# Nanobody variants against small ribosomal subunit protein uS9

Target, uS9: MSVQYFEGVGRRKESTARVRVMSGSGSIVVNEKPIEDFFTRLGDKEMIESVLNVLGDESRKFDVTVKVMGGGVTGQTGAVVLGLARALVKYDNTLTPLLRKGGFLTRDPRVKERKKPGLKRARKAPTYTKR

Starting nanobody, numbered sequentially along the chain: QVQLQESGGGLVQAGGSLRLSCAASGNTSNIFFMGWYRQAPGKEREFVASITNGGFTLYADSVKGRFTISRDNAKNTVYLQMNSLKPEDTAVYYCAVIIRLSAASFDFSRYWGQGTQVTVSS

The two are predicted to dock like this:
């Protein structure tokens, strides 16, 4: 019998976090350790727990499991924040505005922010014109 | 670079109240998280309360119902209202700020204040 879960993936540089949210009793487990045993730097656990807090009191009814790999602790913390936020969006997409307001989701400005050197191609060959 | 200035500590009798403030200045455009940690003599620094840019708060169990965190985004200032103080709340209270370095990524830097002493006498 499998447990129903909602999965989000977060990437930060060399770190990848696969986050699953499911019915439970409020536990957060990272790489098979309680979160407080994995993320020991002050602030890291609190950043991750802040994402769940968009659920308010309902957060106590969920378990979170994380597989995180690659990079250092700072990159891993960021990857988990994003992955958890994405898992919550899959659970309930009406949370998206709250998650964005909290800064837990990236906008995707990298695609639009990247100037394409030839995008405006000021002088394409004349044959490029529309027919 | 961020500078943090705490204020509001002092001596108070058990059952009393204090309000701590922490103002952030410098390169503060993307504050992700502001909060308070405390360190009692002979103990490790521990989490007290935090508030995110979106207004979501967290509290340590030992202070829930007695402490209230809030922020003024225009002043980049976080406040900790401490009511019903107990001798075990005696500690140096440190402001913490976490800055998200880019809207496009999840890179963070942490900054700590120098601390303000809170002493609760019985």
């Amino acid at each position: 019998m499998s447990v129903q879960y909602f999965e989000g993936v977060g990437r930060r540089k060399e770190s990848t976090a696969r986050v699953r949210v499911m019915s439970g009793s409020g536990s957060i487990v990272v790489n098979e350790k309680p979160i407080e045993d994995f993320f020991t730097r002050l602030g890291d656990k609190e950043m991750i727990e802040s994402v769940l807090n968009v659920l308010g009191d309902e957060s106590r009814k969920f378990d979170v499991t994380v597989k995180v790999m690659g990079g250092g602790v700072t990159g891993q913390t960021g990857a988990v924040v994003l992955g958890l936020a994405r898992a919550l969006v899959k659970y309930d997409n009406t949370l998206t505005p709250l998650l964005r307001k909290g800064g837990f989701l990236t906008r995707d400005p990298r695609v639009k922010e990247r100037k394409k050197p030839g995008l405006k191609r000021a002088r394409k060959a004349p044959t490029y014109t529309k027919r | 670079q961020v500078q943090l200035q705490e204020s509001g500590g002092g001596l108070v009798q058990a059952g009393g109240s204090l309000r701590l403030s922490c103002a952030a200045s410098g390169n503060t455009s993307n504050i992700f998280f502001m909060g308070w940690y405390r360190q009692a003599p002979g103990k490790e620094r521990e989490f007290v309360a935090s508030i995110t840019n979106g207004g979501f708060t967290l509290y340590a169990d030992s202070v829930k119902g007695r402490f209230t965190i809030s922020r003024d985004n225009a002043k980049n200032t976080v406040y900790l209202q401490m009511n019903s103080l107990k001798p075990e709340d005696t500690a140096v209270y440190y402001c913490a700020v976490i800055i998200r370095l880019s809207a496009a990524s999840f890179d963070f830097s942490r900054y700590w204040g120098q601390g303000t002493q809170v002493t609760v006498s019985s």

All structures and outcomes here came from computational prediction, and none was measured.

## 1. Positions 106 and 107

With F to Y at position 106 and D to W at position 107, both in CDR3, predicted affinity decreased. Y106 gained hydrogen bonds to the target's F104 and T106, but W107 gave up a salt bridge to its R12, a possible cost. The starting design remained the reference for comparison.

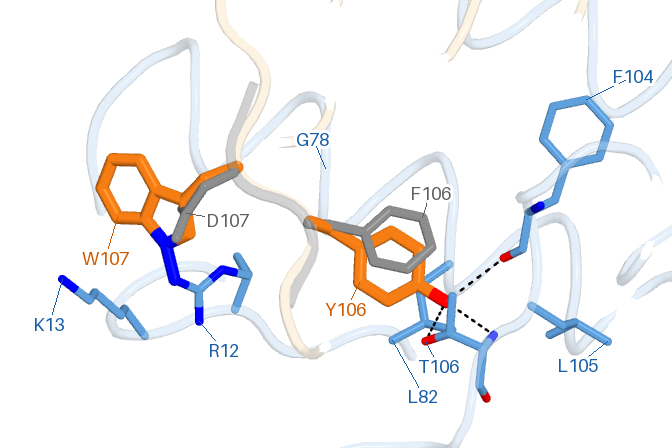
F to Y at 106 and D to W at 107 near target R12, F104 and T106, with old side chains gray, new ones orange and target residues blue. These views use one predicted model apiece and draw its polar contacts as dashes; a bond that most other predictions lack is treated as absent in the text.

## 2. Positions 53 and 110

N to L at position 53 in CDR2 and R to Y at position 110 in CDR3 made predicted binding stronger. L53 packed against target G102. R110 had paired with target D44 but sat beside the positive R41; tyrosine hydrogen-bonded to both and touched M47, plausibly relieving repulsion. This variant became the reference.

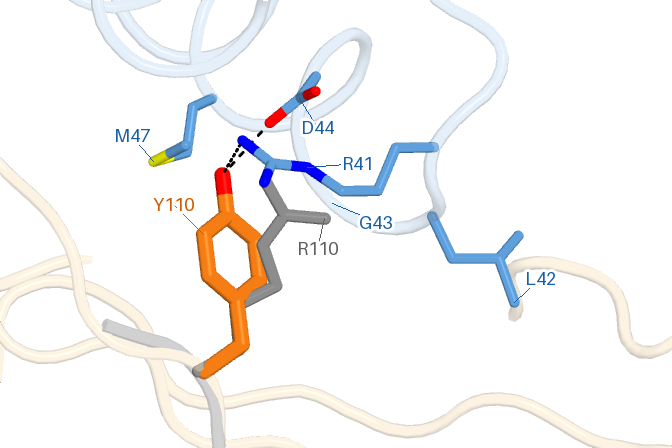
R to Y at 110 beside target R41, D44 and M47.

## 3. Positions 98 and 110

I to T at position 98 in CDR3, with Y to S at position 110, was predicted to be very damaging. T98 still met target M47, but serine, presumably too short, lost tyrosine's bonds to R41 and D44. Neither replacement was kept.

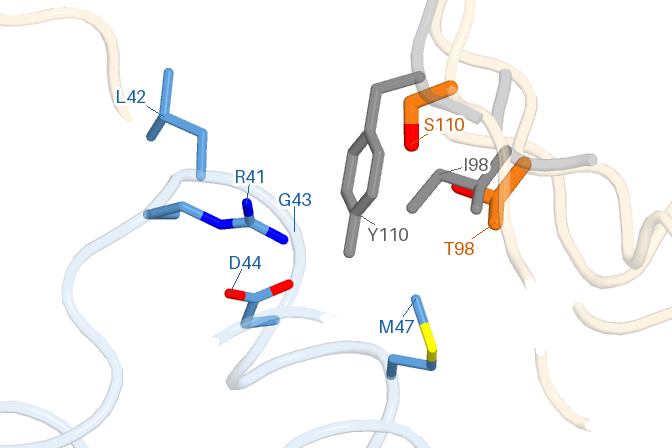
I to T at 98 and Y to S at 110 near target R41, D44 and M47.

## 4. Positions 56 and 58

Predicted affinity fell sharply with F to P at position 56 and L to E at position 58, both in CDR2. Proline lost the ring's packing on target V54, L98 and G102, while glutamate brought negative charge to an acidic patch and lost contact with target E46. The reference stood.

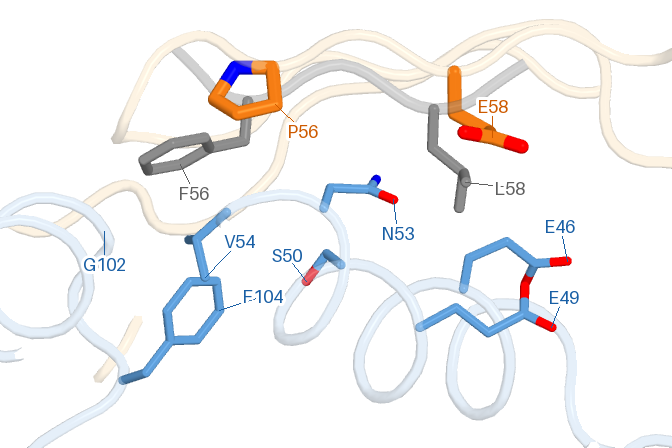
F to P at 56 and L to E at 58 near target E46, N53 and V54.

## 5. Positions 57 and 98

T to D at position 57 and I to L at position 98 gave far weaker predicted binding and were dropped. T57's backbone had bonded to target N53, and I98 had rested on M47. The variant could not be placed reliably, leaving the cause unclear.

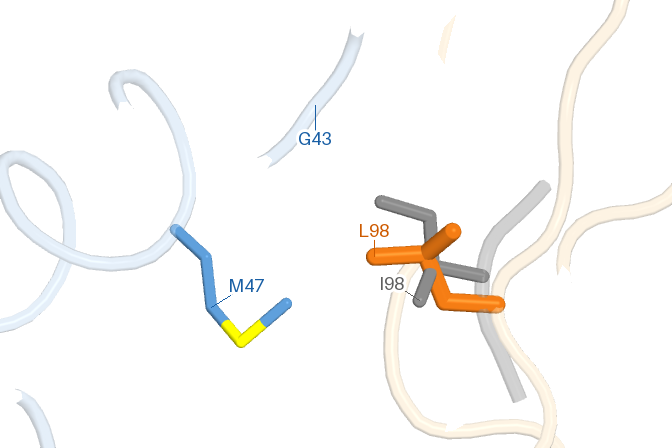
I to L at 98 near target G43 and M47.

## 6. Positions 52, 56, 58 and 106

The next variant combined T to I at position 52, F to H at 56, L to F at 58 and F to W at 106. Predicted affinity decreased greatly, and the reference stayed. Tryptophan might have crowded F106's pocket around target G78, V81 and F104, but the modelled complex was too uncertain to tell.

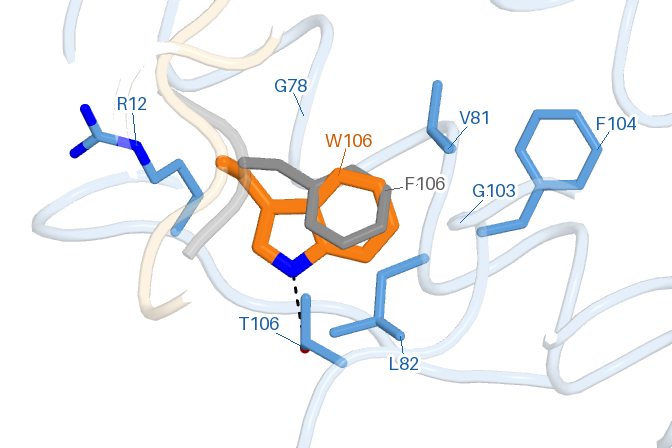
F to W at 106 near target G78, V81 and F104.

## 7. Position 58

L to M at position 58 was predicted to be advantageous and was carried forward. Leucine had packed on target E46; the longer, flexible methionine also reached E49 and N53, which probably explained the gain.

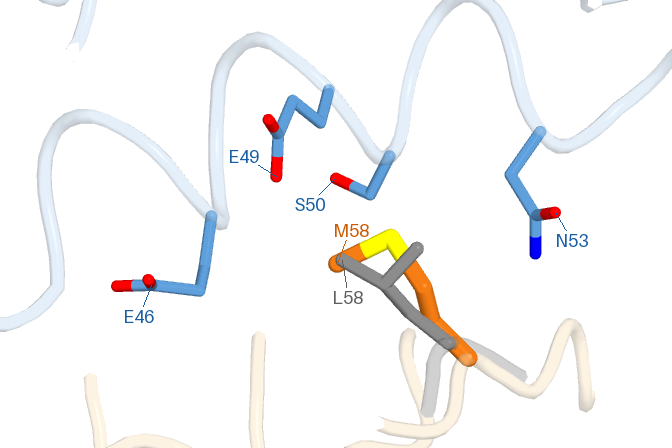
L to M at 58 beside target E46, E49 and N53.

## 8. Positions 32, 33, 56 and 100

Predicted affinity increased with F to L at position 32 and F to W at 33 in CDR1, plus F to W at 56 and R to K at 100. W56 extended the ring's contacts from target V54 and L98 to N53, L99, G102 and F104. Both tryptophans hydrogen-bonded to target S50, which phenylalanine's ring cannot do. L32 retained only target F104, and K100 preserved a bond to G103's backbone. All four entered the reference, their individual contributions unresolved.

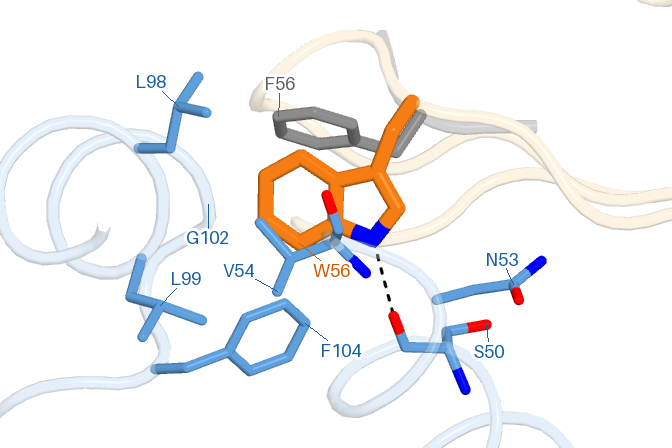
F to W at 56 among target S50, V54, L98 and F104.

## 9. Positions 105 and 108

S to L at position 105 and F to M at position 108, both in CDR3, weakened predicted binding and were discarded. Position 105 only grazed the target either way. Methionine kept target T77 but lost M47 and V81, suggesting that a broad ring filled this hydrophobic site better.

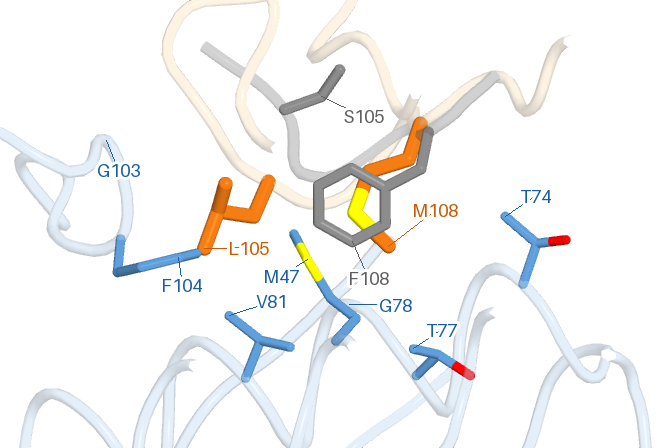
S to L at 105 and F to M at 108 near target M47, T77 and V81.

## 10. Position 58

Reverting M to L at position 58 was predicted to be tolerated, with essentially no change. Leucine lost target E46 and S50 but held E49 and N53, so methionine's extra reach apparently mattered little in this background. The reference retained methionine.

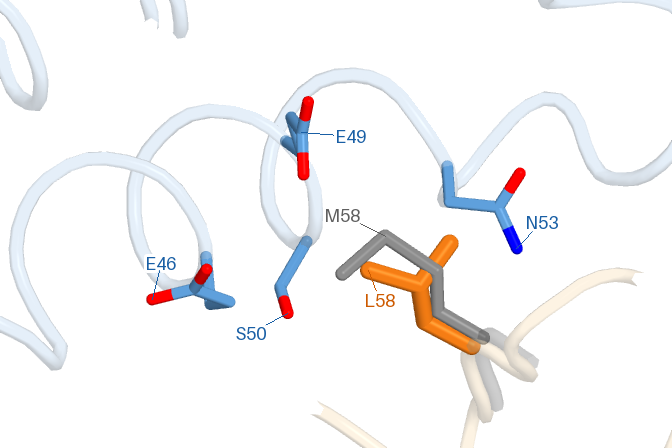
M to L at 58 beside target E46, E49, S50 and N53.

## 11. Positions 56 and 98

W to Y at position 56 and I to G at position 98 lowered predicted affinity steeply. Tyrosine touched only target N53 and V54, losing the S50 backbone bond and much hydrophobic packing. Glycine, having no side chain, let go of target G43 and M47. The reference was unchanged.

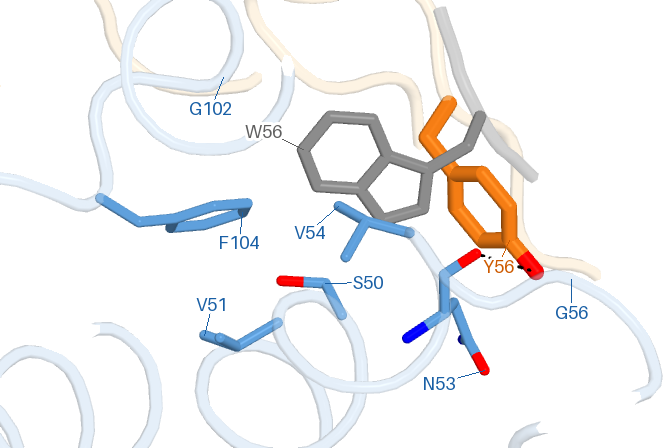
W to Y at 56 near target S50, N53 and V54.

## 12. Positions 52, 53, 54 and 106

Together, T to E at position 52, L to F at 53, G to P at 54 and F to M at 106 were predicted to be highly damaging. E52 gained hydrogen bonds to target S50 and N53, but the binder's S50 and W56 lost theirs to target S50. F53 traded target G102 for K101, P54 hardly engaged, and M106 lost V81. A disturbed CDR2 may have contributed; none was kept.

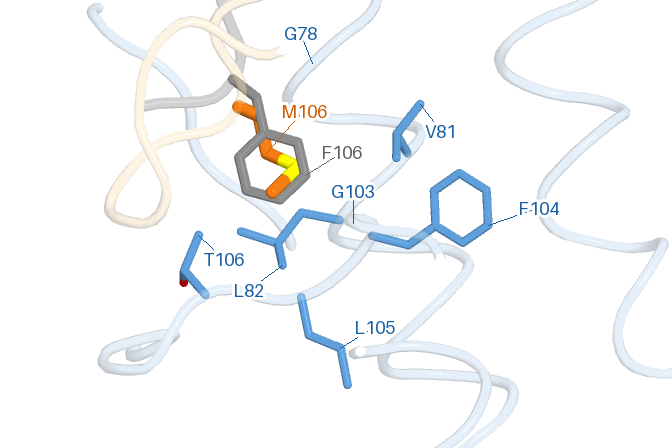
F to M at 106 near target V81, L82 and F104.

## 13. Positions 58 and 99

M to L at position 58 with I to K at position 99 in CDR3 strengthened predicted binding, giving a new reference. Leucine again held target E49 and N53. Since that replacement alone had been neutral, lysine was the likely contributor, although position 99 made no lasting target contact before or after. Added packing by binder W33, F108 and Y110 suggested an indirect effect.

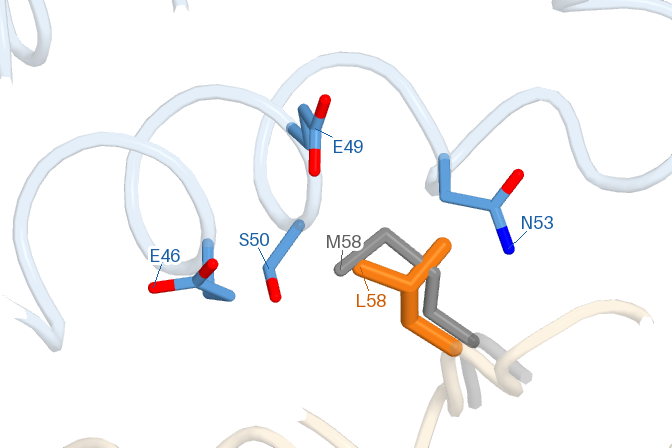
M to L at 58 near target E49 and N53.

## 14. Positions 56 and 106

Predicted binding was much weaker with W to F at position 56 and F to L at position 106. F56 kept only target V54 and L98, while L106 lost R12, V81, F104 and L105. Both smaller side chains probably underfilled their sites, and neither was retained.

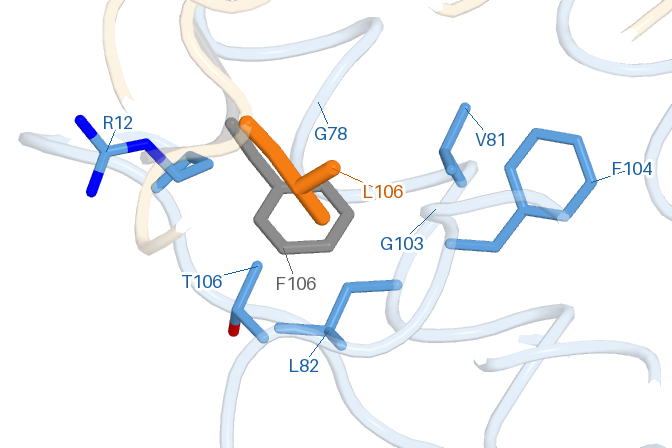
F to L at 106 near target R12, V81 and F104.

## 15. Positions 32, 57, 106 and 110

L to V at position 32, T to I at 57, F to W at 106 and Y to W at 110 greatly decreased predicted affinity. No dependable arrangement emerged, so the fate of contacts such as Y110's bonds to target R41 and D44 was unknown. Both variants carrying W106 behaved this way, though neither isolated it. The reference held.

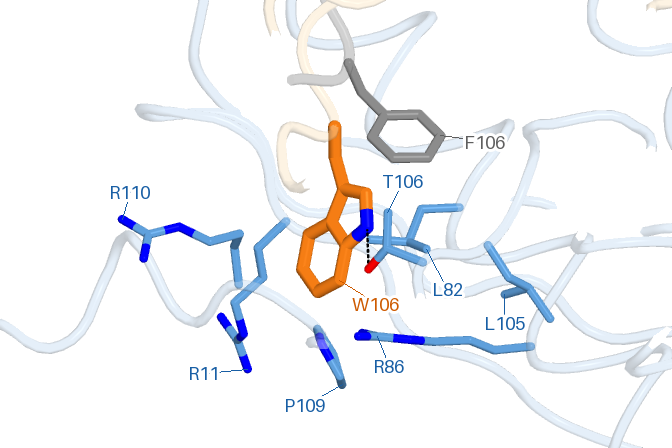
F to W at 106 with target L82, L105 and T106.

## 16. Positions 33, 50, 53 and 58

With W to Y at position 33, S to Y at 50, L to V at 53 and L to R at 58, predicted binding was far weaker. Both tyrosines packed on target E46, but the hydrogen bonds these positions had made to target S50 disappeared, despite a new one to N53. V53 kept target G102, while R58 merely brushed E49 and N53. All were set aside.

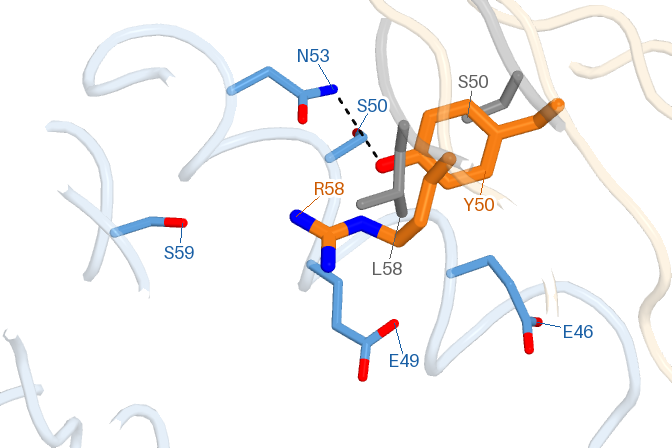
S to Y at 50 and L to R at 58 near target E46, E49, S50 and N53.

## 17. Positions 98 and 108

I to T at position 98 and F to N at position 108 were predicted to be severely damaging and were not adopted. T98 kept target M47 but lost G43. Small, polar asparagine abandoned the ring's packing on target M47, T77, G78 and V81, plausibly the larger cost.

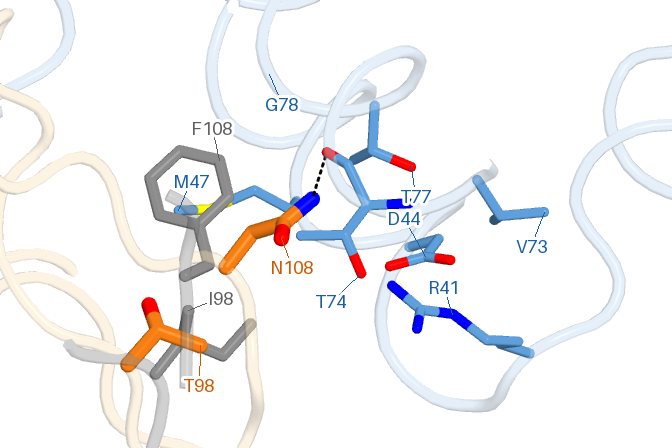
I to T at 98 and F to N at 108 near target M47, T77 and G78.

## What the predictions favored

Variant 13 was the best overall, with a confidently modelled interface and far stronger predicted binding than the starting design.

Final sequence: QVQLQESGGGLVQAGGSLRLSCAASGNTSNILWMGWYRQAPGKEREFVASITLGGWTLYADSVKGRFTISRDNAKNTVYLQMNSLKPEDTAVYYCAVIKKLSAASFDFSYYWGQGTQVTVSS

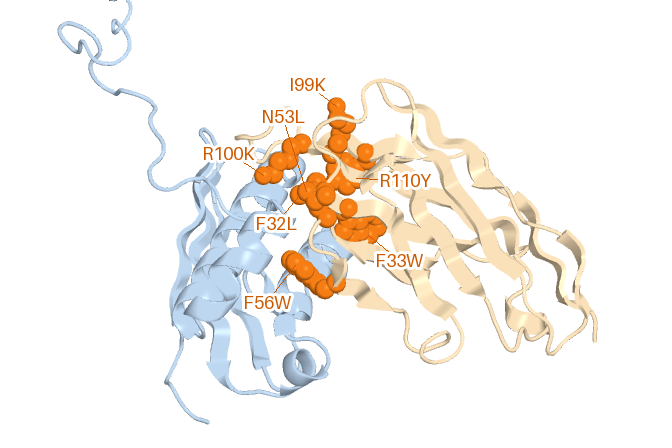
The final complex, with the target pale blue, the binder pale orange and side chains differing from the start as orange spheres.

The predictions favored aromatic anchors on the binder: W56 over target V54, L98, L99 and F104, F106 among V81, L82 and L105, and F108 against M47, T77 and V81, with I98 also covering M47. Around these, they favored hydrogen bonds from binder W33, S50 and W56 to target S50, an acidic D107 opposite target R12, and a neutral Y110 bridging target R41 and D44. Position 58 accepted leucine or methionine, and K99 appeared to help indirectly. The unchanged framework residues Y37, R45, F47 and W112 covered target L42 and E46.

Most replacements came in groups, so the cautions were tentative: the predictions argued against shrinking positions 56, 98, 108 or 110, charging position 58, or exchanging F106 even for another aromatic residue.